The target is the tyrosine-protein phosphatase domain of human receptor-type tyrosine-protein phosphatase C, or CD45, a regulator of immune cell signaling. The site lies mostly on helices near the end of the domain, where a hydrophobic patch is bordered by glutamates.

Target sequence: FLAEFQSIPRVFSKFPIKEARKPFNQNKNRYVDILPYDYNRVELSEINGDAGSNYINASYIDGFKEPRKYIAAQGPRDETVDDFWRMIWEQKATVIVMVTRCEEGNRNKCAEYWPSMEEGTRAFGDVVVKINQHKRCPDYIIQKLNIVNKKEKATGREVTHIQFTSWPDHGVPEDPHLLLKLRRRVNAFSNFFSGPIVVHCSAGVGRTGTYIGIDAMLEGLEAENKVDVYGYVVKLRRQRCLMVQVEAQYILIHQALVEY

The starting design, a 78-residue minibinder: QRRRRRLSLEVLLSLRRSVQAYWAQRQRRRAAGGGAGDESSDDDEESYSSQLSEYNEQVDRLFRRALRRIERLIRELQ

Here is the predicted structure of the unmutated complex.
Amino acid sequence: FLAEFQSIPRVFSKFPIKEARKPFNQNKNRYVDILPYDYNRVELSEINGDAGSNYINASYIDGFKEPRKYIAAQGPRDETVDDFWRMIWEQKATVIVMVTRCEEGNRNKCAEYWPSMEEGTRAFGDVVVKINQHKRCPDYIIQKLNIVNKKEKATGREVTHIQFTSWPDHGVPEDPHLLLKLRRRVNAFSNFFSGPIVVHCSAGVGRTGTYIGIDAMLEGLEAENKVDVYGYVVKLRRQRCLMVQVEAQYILIHQALVEY
Amino acid sequence: QRRRRRLSLEVLLSLRRSVQAYWAQRQRRRAAGGGAGDESSDDDEESYSSQLSEYNEQVDRLFRRALRRIERLIRELQ
């Protein structure tokens, strides 16, 4: 059995992509060719019965024998920041892993969708987000946020936002230990009662797929002492196109496993 | 505090096979004149020759490092 990363289809044509292509959703997509499949897209509740309000560019992703462990999302655009927070609230997410900087090489990669410490609190549609802590570490920033939906009588929820800041503008990190450390910190904030871990970069496929690939392969290693990186990437790409986008990312998954 | 589990020989052999298969395929593509595939929209579609060369060097470096580490770990188990 010889598995070829480059032979894995970028898009699986049997899975429809109709919702993302509707005219009223086009401005919500950061990249015209990076779109979620209909069957496993994250569907938002409609606002005022408006069918066009249920779309976000995000996909449910299975972990190692753990259905819907993650949501892989594009990095929010200015136009979709409110939708992003509505997803976080509705999905009961408590952890966000951001594997990009907002700007890289003078290019916009993701909106700064959280309030600064100076701003303190900001409403994003019906979701009010308050930042309680900001901790800068050498390779990542951890922010503790409290969110509440103004239209619901639920108590607020703490969300841990972890931004990995050492992914280079071009290529991949040379040292896989940076990503292993990130994973350990993320897993320390996850618990049995959390919703899916939300993972995003800019498009939500390359770096996002790499992080998820590392986490899932290590879970399989711990549980069953087995790994199948190629097979898992095939499964990822059946759930969101282009997951683990380039060769360097594919090799990085192997490096992370070896250095674990 | 629990010790981290060491990789088993079965896992290491699986990883070695995966990395070696990739490397052989990459060498065939480079001999046929192919470059790295489409980098994707997320990579900004930069096409500078020096950046592509530096990317290819990184990929080669990462592959060699992973393979050397796998081989070392296999030797330590034997």

The structures here are computed rather than measured, so every effect on binding is a prediction too.

At the start, the binder's Leu7, Val11, Leu15 and Ile70 cover hydrophobic target residues, including Leu221, Val227 and Val258. Binder arginines pair with the target's Glu4, Glu174, Glu247 and Glu259. Each mutant is made from, and compared with, the best binder so far, called the working design.

## Mutant 1: positions 29 and 69

With p.Arg29Tyr/p.Arg69Leu, computed binding goes down. The binder's Arg29 forms a salt bridge with target Glu247, whereas tyrosine only grazes target Gln6. Leucine at 69 still rests against the target's Val258 and Glu259 but cannot pair with the acid. Losing these charge pairs probably explains the result, though the two mutations cannot be separated.

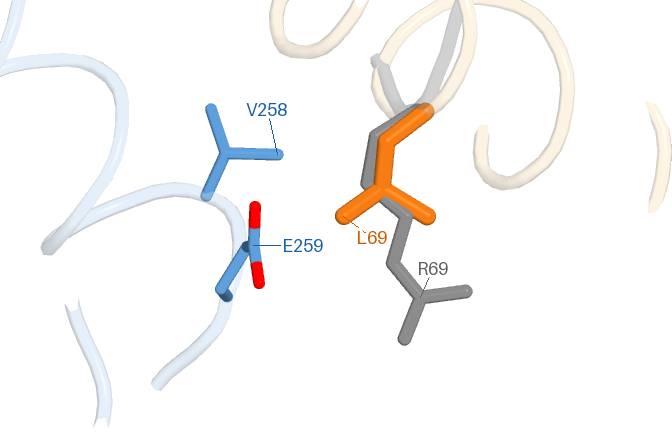
The p.Arg69Leu mutation, with the old side chain gray, the new one orange, and target Val258 and Glu259 blue. Dashes in these pictures mark polar contacts in a single prediction; the text goes by what most predictions agree on, which may be fewer bonds.

## Mutant 2: positions 5 and 61

The pair p.Arg5Lys/p.Arg61Trp is predicted to weaken binding sharply. The new lysine gains a hydrogen bond to the backbone of target Leu221. Tryptophan, however, merely leans on target Glu174 where arginine makes a salt bridge, and the binder's Gln58 and Arg65 lose a hydrogen bond and a salt bridge to that glutamate. Disrupting this polar cluster is the likelier cause.

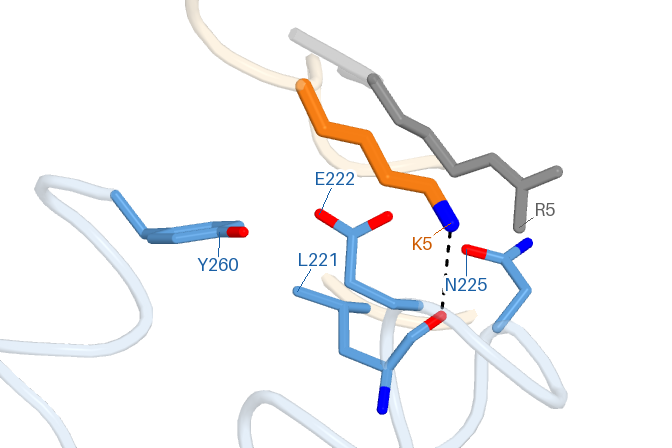
The p.Arg5Lys mutation beside target Leu221, Glu222, Asn225 and Tyr260.

## Mutant 3: positions 18 and 55

For p.Ser18His/p.Tyr55His, the modelled interaction gets stronger. Serine at 18 hydrogen-bonds to target His254, while the larger histidine lies against that ring and bonds to target Tyr250. At 55, tyrosine's bonds to the backbone of target Glu247 and Ala248 give way to a faint contact with target His170.

Position 18 looks the more helpful, but the binder also shifts and its central loop gains hydrogen bonds to target Val32 and Asp33, so the credit is uncertain. Both mutations enter the working design.

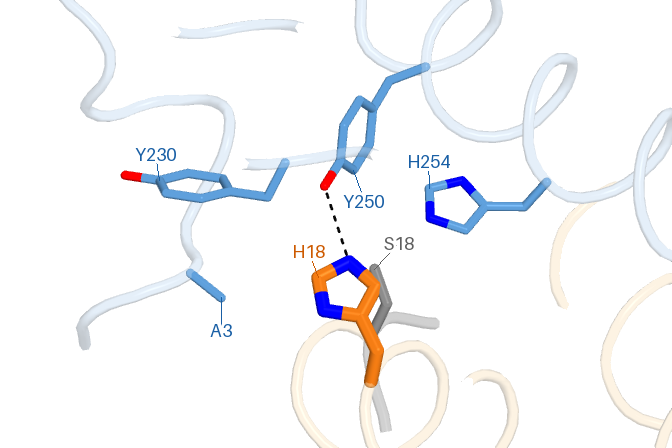
The p.Ser18His mutation with target Ala3, Tyr230, Tyr250 and His254.

## Mutant 4: position 61

On its own, p.Arg61Phe gives a predicted loss. The salt bridge to target Glu174 disappears, phenylalanine finds no lasting partner, and the binder's Gln58 also lets go of the glutamate. This suggests that the spot suits a positive charge better than an aromatic ring.

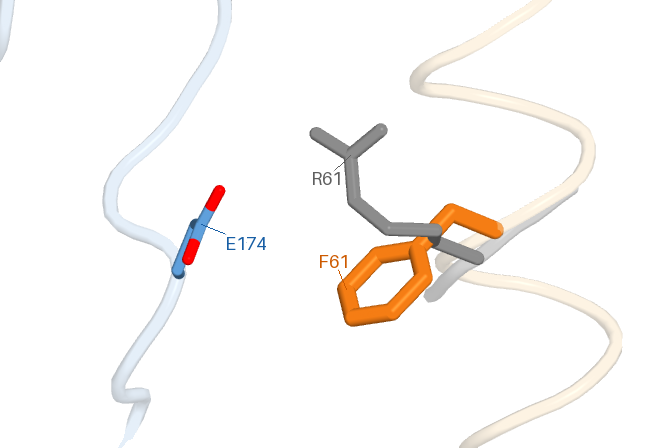
The p.Arg61Phe mutation near target Glu174.

## Mutant 5: position 46

The mutation p.Glu46Asp is computed to be unfavorable. Glutamate's backbone hydrogen-bonds to that of target Val32, while aspartate holds no steady contact. The binder shifts, and its Ser47 and Tyr48 lose bonds to target Asp33. Why a shorter side chain should undo a backbone contact is unclear.

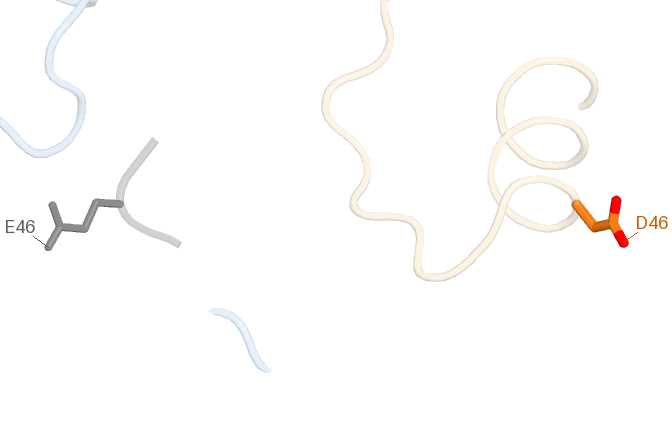
The p.Glu46Asp mutation, with the old binder laid onto the new pose and no target residue close enough to draw.

## Mutant 6: positions 48, 52 and 61

Computed binding drops steeply with p.Tyr48Gln/p.Leu52His/p.Arg61Asn. The mutant cannot be placed reliably, so only the old contacts offer clues. The binder's Tyr48 nestles among target Tyr31, Ile34, Ala203, Val205 and Gln245, its Leu52 touches that same glutamine, and its Arg61 pairs with target Glu174. The polar replacements plausibly sacrifice both hydrophobic packing and a charge pair.

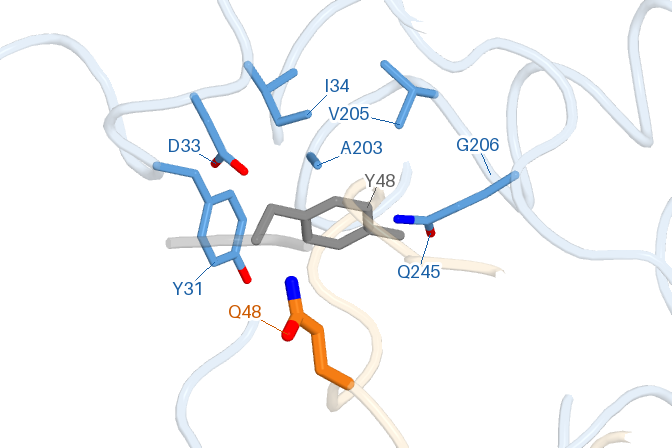
The p.Tyr48Gln mutation laid onto the earlier pose, among target residues including Tyr31, Ile34, Val205 and Gln245.

## Mutant 7: positions 1, 3 and 49

The combination p.Gln1Glu/p.Arg3Asp/p.Ser49Trp brings a large predicted loss, with no dependable bound arrangement. In the working design, Gln1 has no steady partner, Arg3 brushes target Glu222, and Ser49 hydrogen-bonds to target Arg10 and Asp33. Tryptophan may be too bulky for serine's polar niche, and the new acids may be unwelcome near a glutamate.

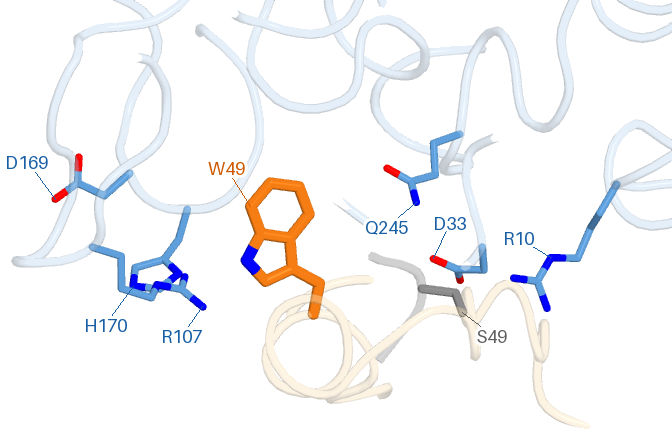
The p.Ser49Trp mutation laid onto the earlier pose, with target neighbors including Arg10, Asp33 and His170.

## Mutant 8: positions 7 and 59

With p.Leu7Val/p.Val59Leu, the modelled interaction gets much weaker, and the binder's placement becomes uncertain. Its Leu7 normally reaches target Leu221 and Val258, while its Val59 sits against target Glu247 and Ala248. Both swaps stay hydrophobic, which points to shape: valine may fall short at 7, or leucine may crowd 59.

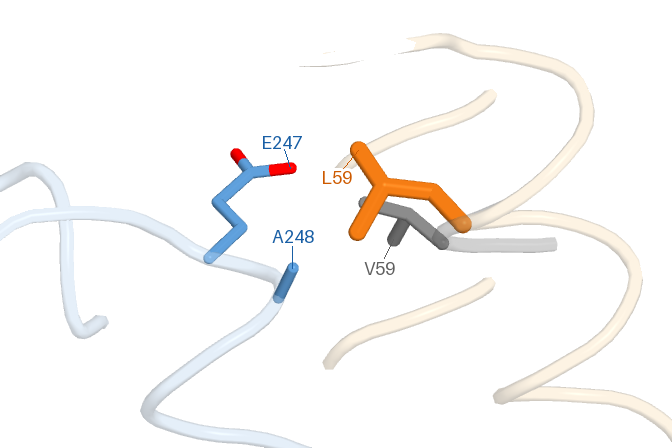
The p.Val59Leu mutation next to target Glu247 and Ala248.

## Mutant 9: position 22

The mutation p.Tyr22His is predicted to strengthen binding and is carried forward. Like tyrosine, histidine touches target Glu4, Phe5, Glu247 and Tyr250 and hydrogen-bonds to Glu247, so its own contacts do not explain the gain. The smaller ring may help the first helix settle, since the binder's Val19, Ala21 and Arg29 pick up contacts with target Ile251, Leu2 and Gln6, respectively.

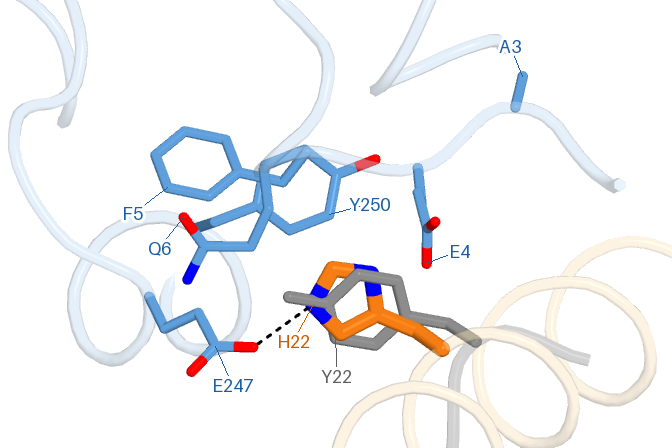
The p.Tyr22His mutation amid target residues including Glu4, Phe5, Glu247 and Tyr250.

## Mutant 10: position 28

After p.Arg28Gln, computed binding is essentially unchanged. Neither side chain holds a steady contact from this spot on the first helix, which probably explains the indifference. The working design keeps arginine.

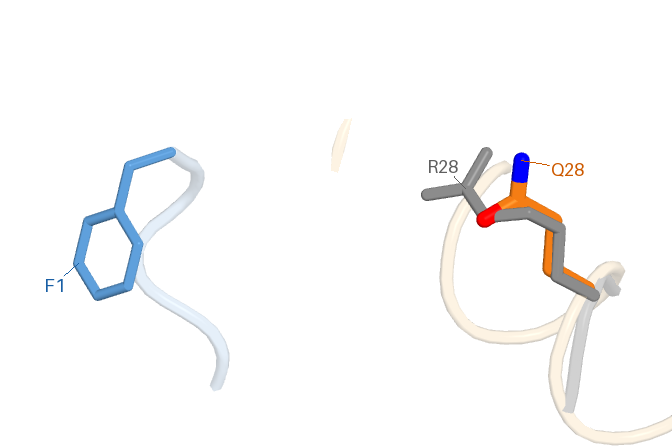
The p.Arg28Gln mutation near target Phe1.

## Mutant 11: position 22

With p.His22Ile, computed binding goes down. Isoleucine retains only the contact with target Tyr250, giving up target Glu4, Phe5 and Glu247. Histidine and tyrosine both offer a flat ring with a hydrogen-bonding group, a combination that seems to suit this partly polar surface and that isoleucine lacks.

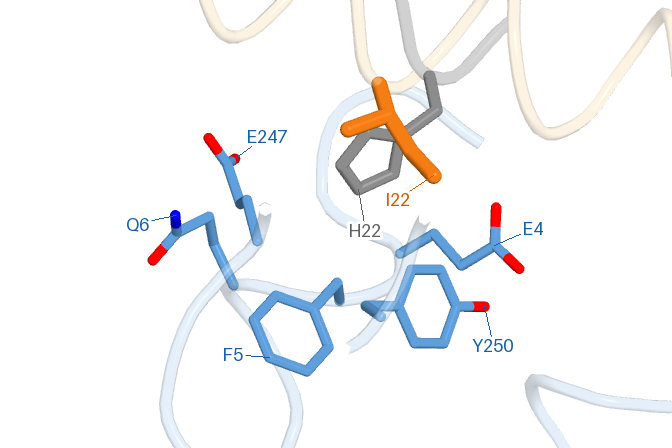
The p.His22Ile mutation with target Glu4, Phe5, Gln6, Glu247 and Tyr250.

## Mutant 12: positions 19 and 47

The pair p.Val19Gln/p.Ser47Tyr is computed to be strongly unfavorable, and no trustworthy complex emerges. Beforehand, the binder's Val19 lies against target Ile251 and His254, and its Ser47 skims target Tyr31, Val32 and Asp33. Either a polar amide on the hydrophobic patch or a bulky ring in the loop could be responsible.

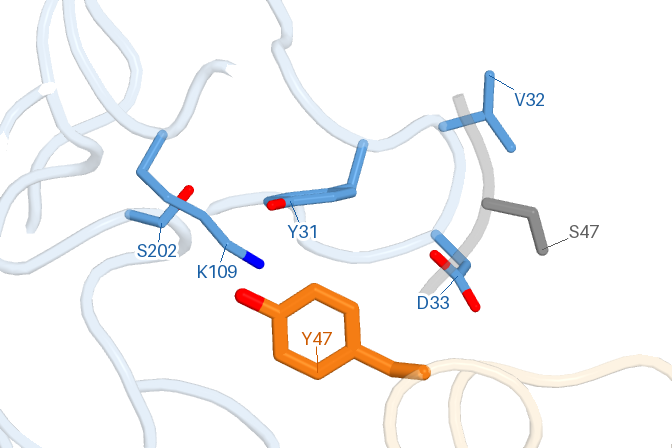
The p.Ser47Tyr mutation laid onto the earlier pose, near target Tyr31, Val32, Asp33, Lys109 and Ser202.

## Mutant 13: positions 5, 55 and 66

Together, p.Arg5His/p.His55Tyr/p.Ala66Leu yield a predicted gain, and all three join the working design. Position 5 gives up its contact with target Tyr260. The restored tyrosine trades target His170 for Val246 and Ala248 and again bonds to the backbone of target Glu247 and Ala248. At 66, where alanine touches target Ile251, leucine spans target His254, Gln255 and Val258.

Fuller packing along the second helix is a reasonable explanation, but the binder also moves, and no mutation is tested alone.

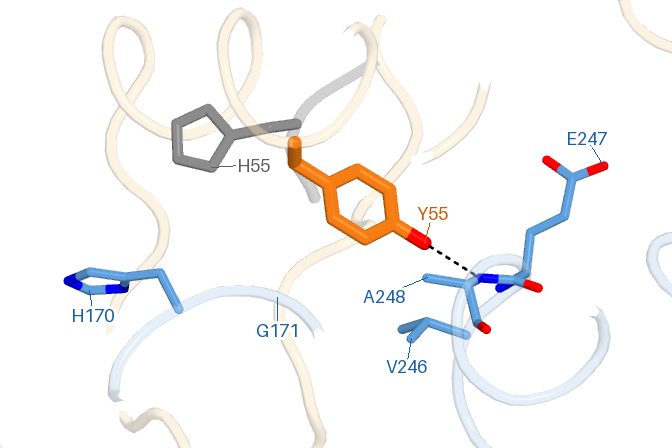
The p.His55Tyr mutation with target His170, Gly171, Val246, Glu247 and Ala248.

## Mutant 14: positions 7, 43 and 66

The set p.Leu7Glu/p.Asp43Asn/p.Leu66Gln is predicted to weaken binding greatly, leaving no reliable placement. Both original leucines touch target Val258, whereas the binder's Asp43 only grazes target Tyr31. Burying charged or polar groups against a hydrophobic surface is costly, so the leucine replacements are the main suspects.

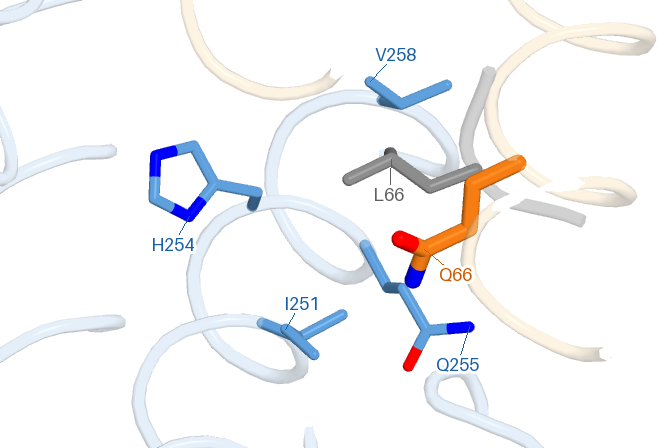
The p.Leu66Gln mutation laid onto the earlier pose, beside target Ile251, His254, Gln255 and Val258.

## Mutant 15: positions 6 and 66

Under p.Arg6Glu/p.Leu66Ser, the modelled interaction gets far weaker, and the binder has no convincing position. Its Arg6 ordinarily pairs with target Glu222 and rests on target Tyr260, so reversing the charge could turn attraction into repulsion. Small, polar serine would probably also forfeit much of leucine's packing.

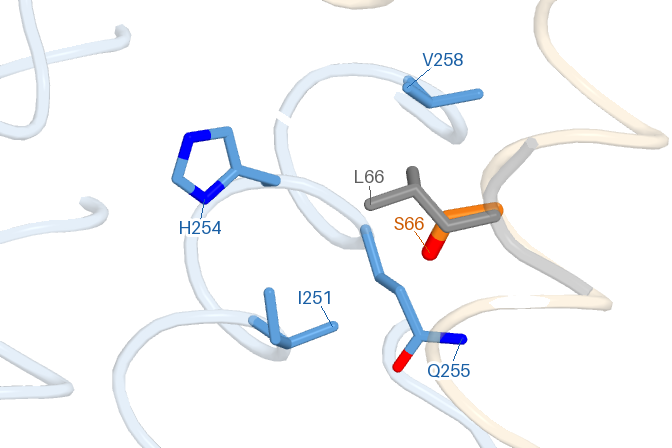
The p.Leu66Ser mutation facing target Ile251, His254, Gln255 and Val258.

## Mutant 16: position 62

The mutation p.Leu62Gln leaves predicted binding about level and is not kept. Leucine touches target Gln255. Glutamine adds packing against target Ala248 and Ile251, plus hydrogen bonds to target Gln255 and the Ala248 backbone. Losses elsewhere may cancel these gains, as the binder's Gln58 releases target Glu174 and its Phe63 leaves target Glu247.

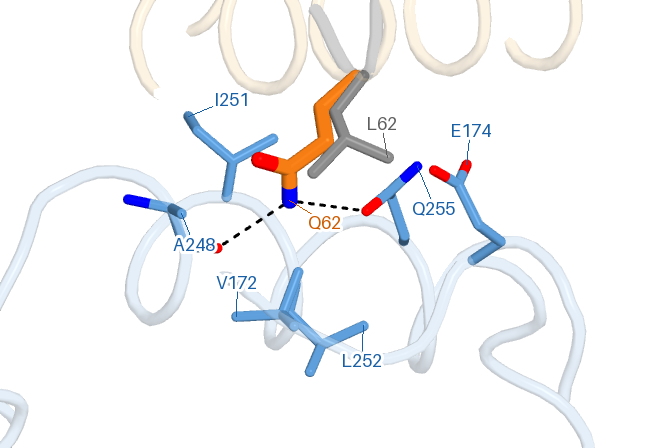
The p.Leu62Gln mutation among target residues including Glu174, Ala248, Ile251 and Gln255.

## What the predictions favor

The best design overall is mutant 13, which differs from the start by p.Arg5His/p.Ser18His/p.Tyr22His/p.Ala66Leu. Its computed binding is far stronger than the starting design's, and its interface is modelled with confidence.

Final sequence: QRRRHRLSLEVLLSLRRHVQAHWAQRQRRRAAGGGAGDESSDDDEESYSSQLSEYNEQVDRLFRRLLRRIERLIRELQ

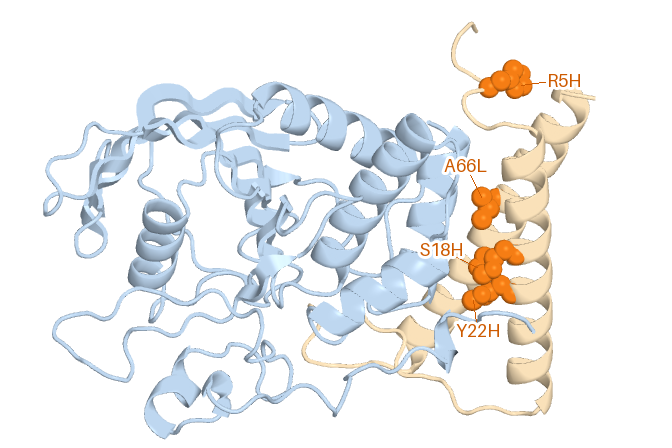
The whole final complex, with the target pale blue, the binder pale orange, and side chains that differ from the start as orange spheres.

The predictions favor a well-fitted hydrophobic center, with binder leucines at 7 and 66 around target Val258 and a valine at 59 against target Ala248. Histidine at binder position 18 and tyrosine at 55 add packing and hydrogen bonds, although histidine at 55 also appears in a predicted gain. All these preferences are inferred from combined mutations.

Single mutations give firmer guidance. Binder position 22 favors a hydrogen-bonding ring, with histidine the best tried, while 61 favors arginine facing target Glu174, and 46 favors glutamate over aspartate. Positions 28 and 62 tolerate glutamine.

Around the rim, the models favor keeping binder arginines, including those at 6, 29 and 69, opposite the target's glutamates. They argue against removing or reversing those charges, putting polar side chains at 7, 19 or 66, and disturbing the binder's stretch from 46 to 49.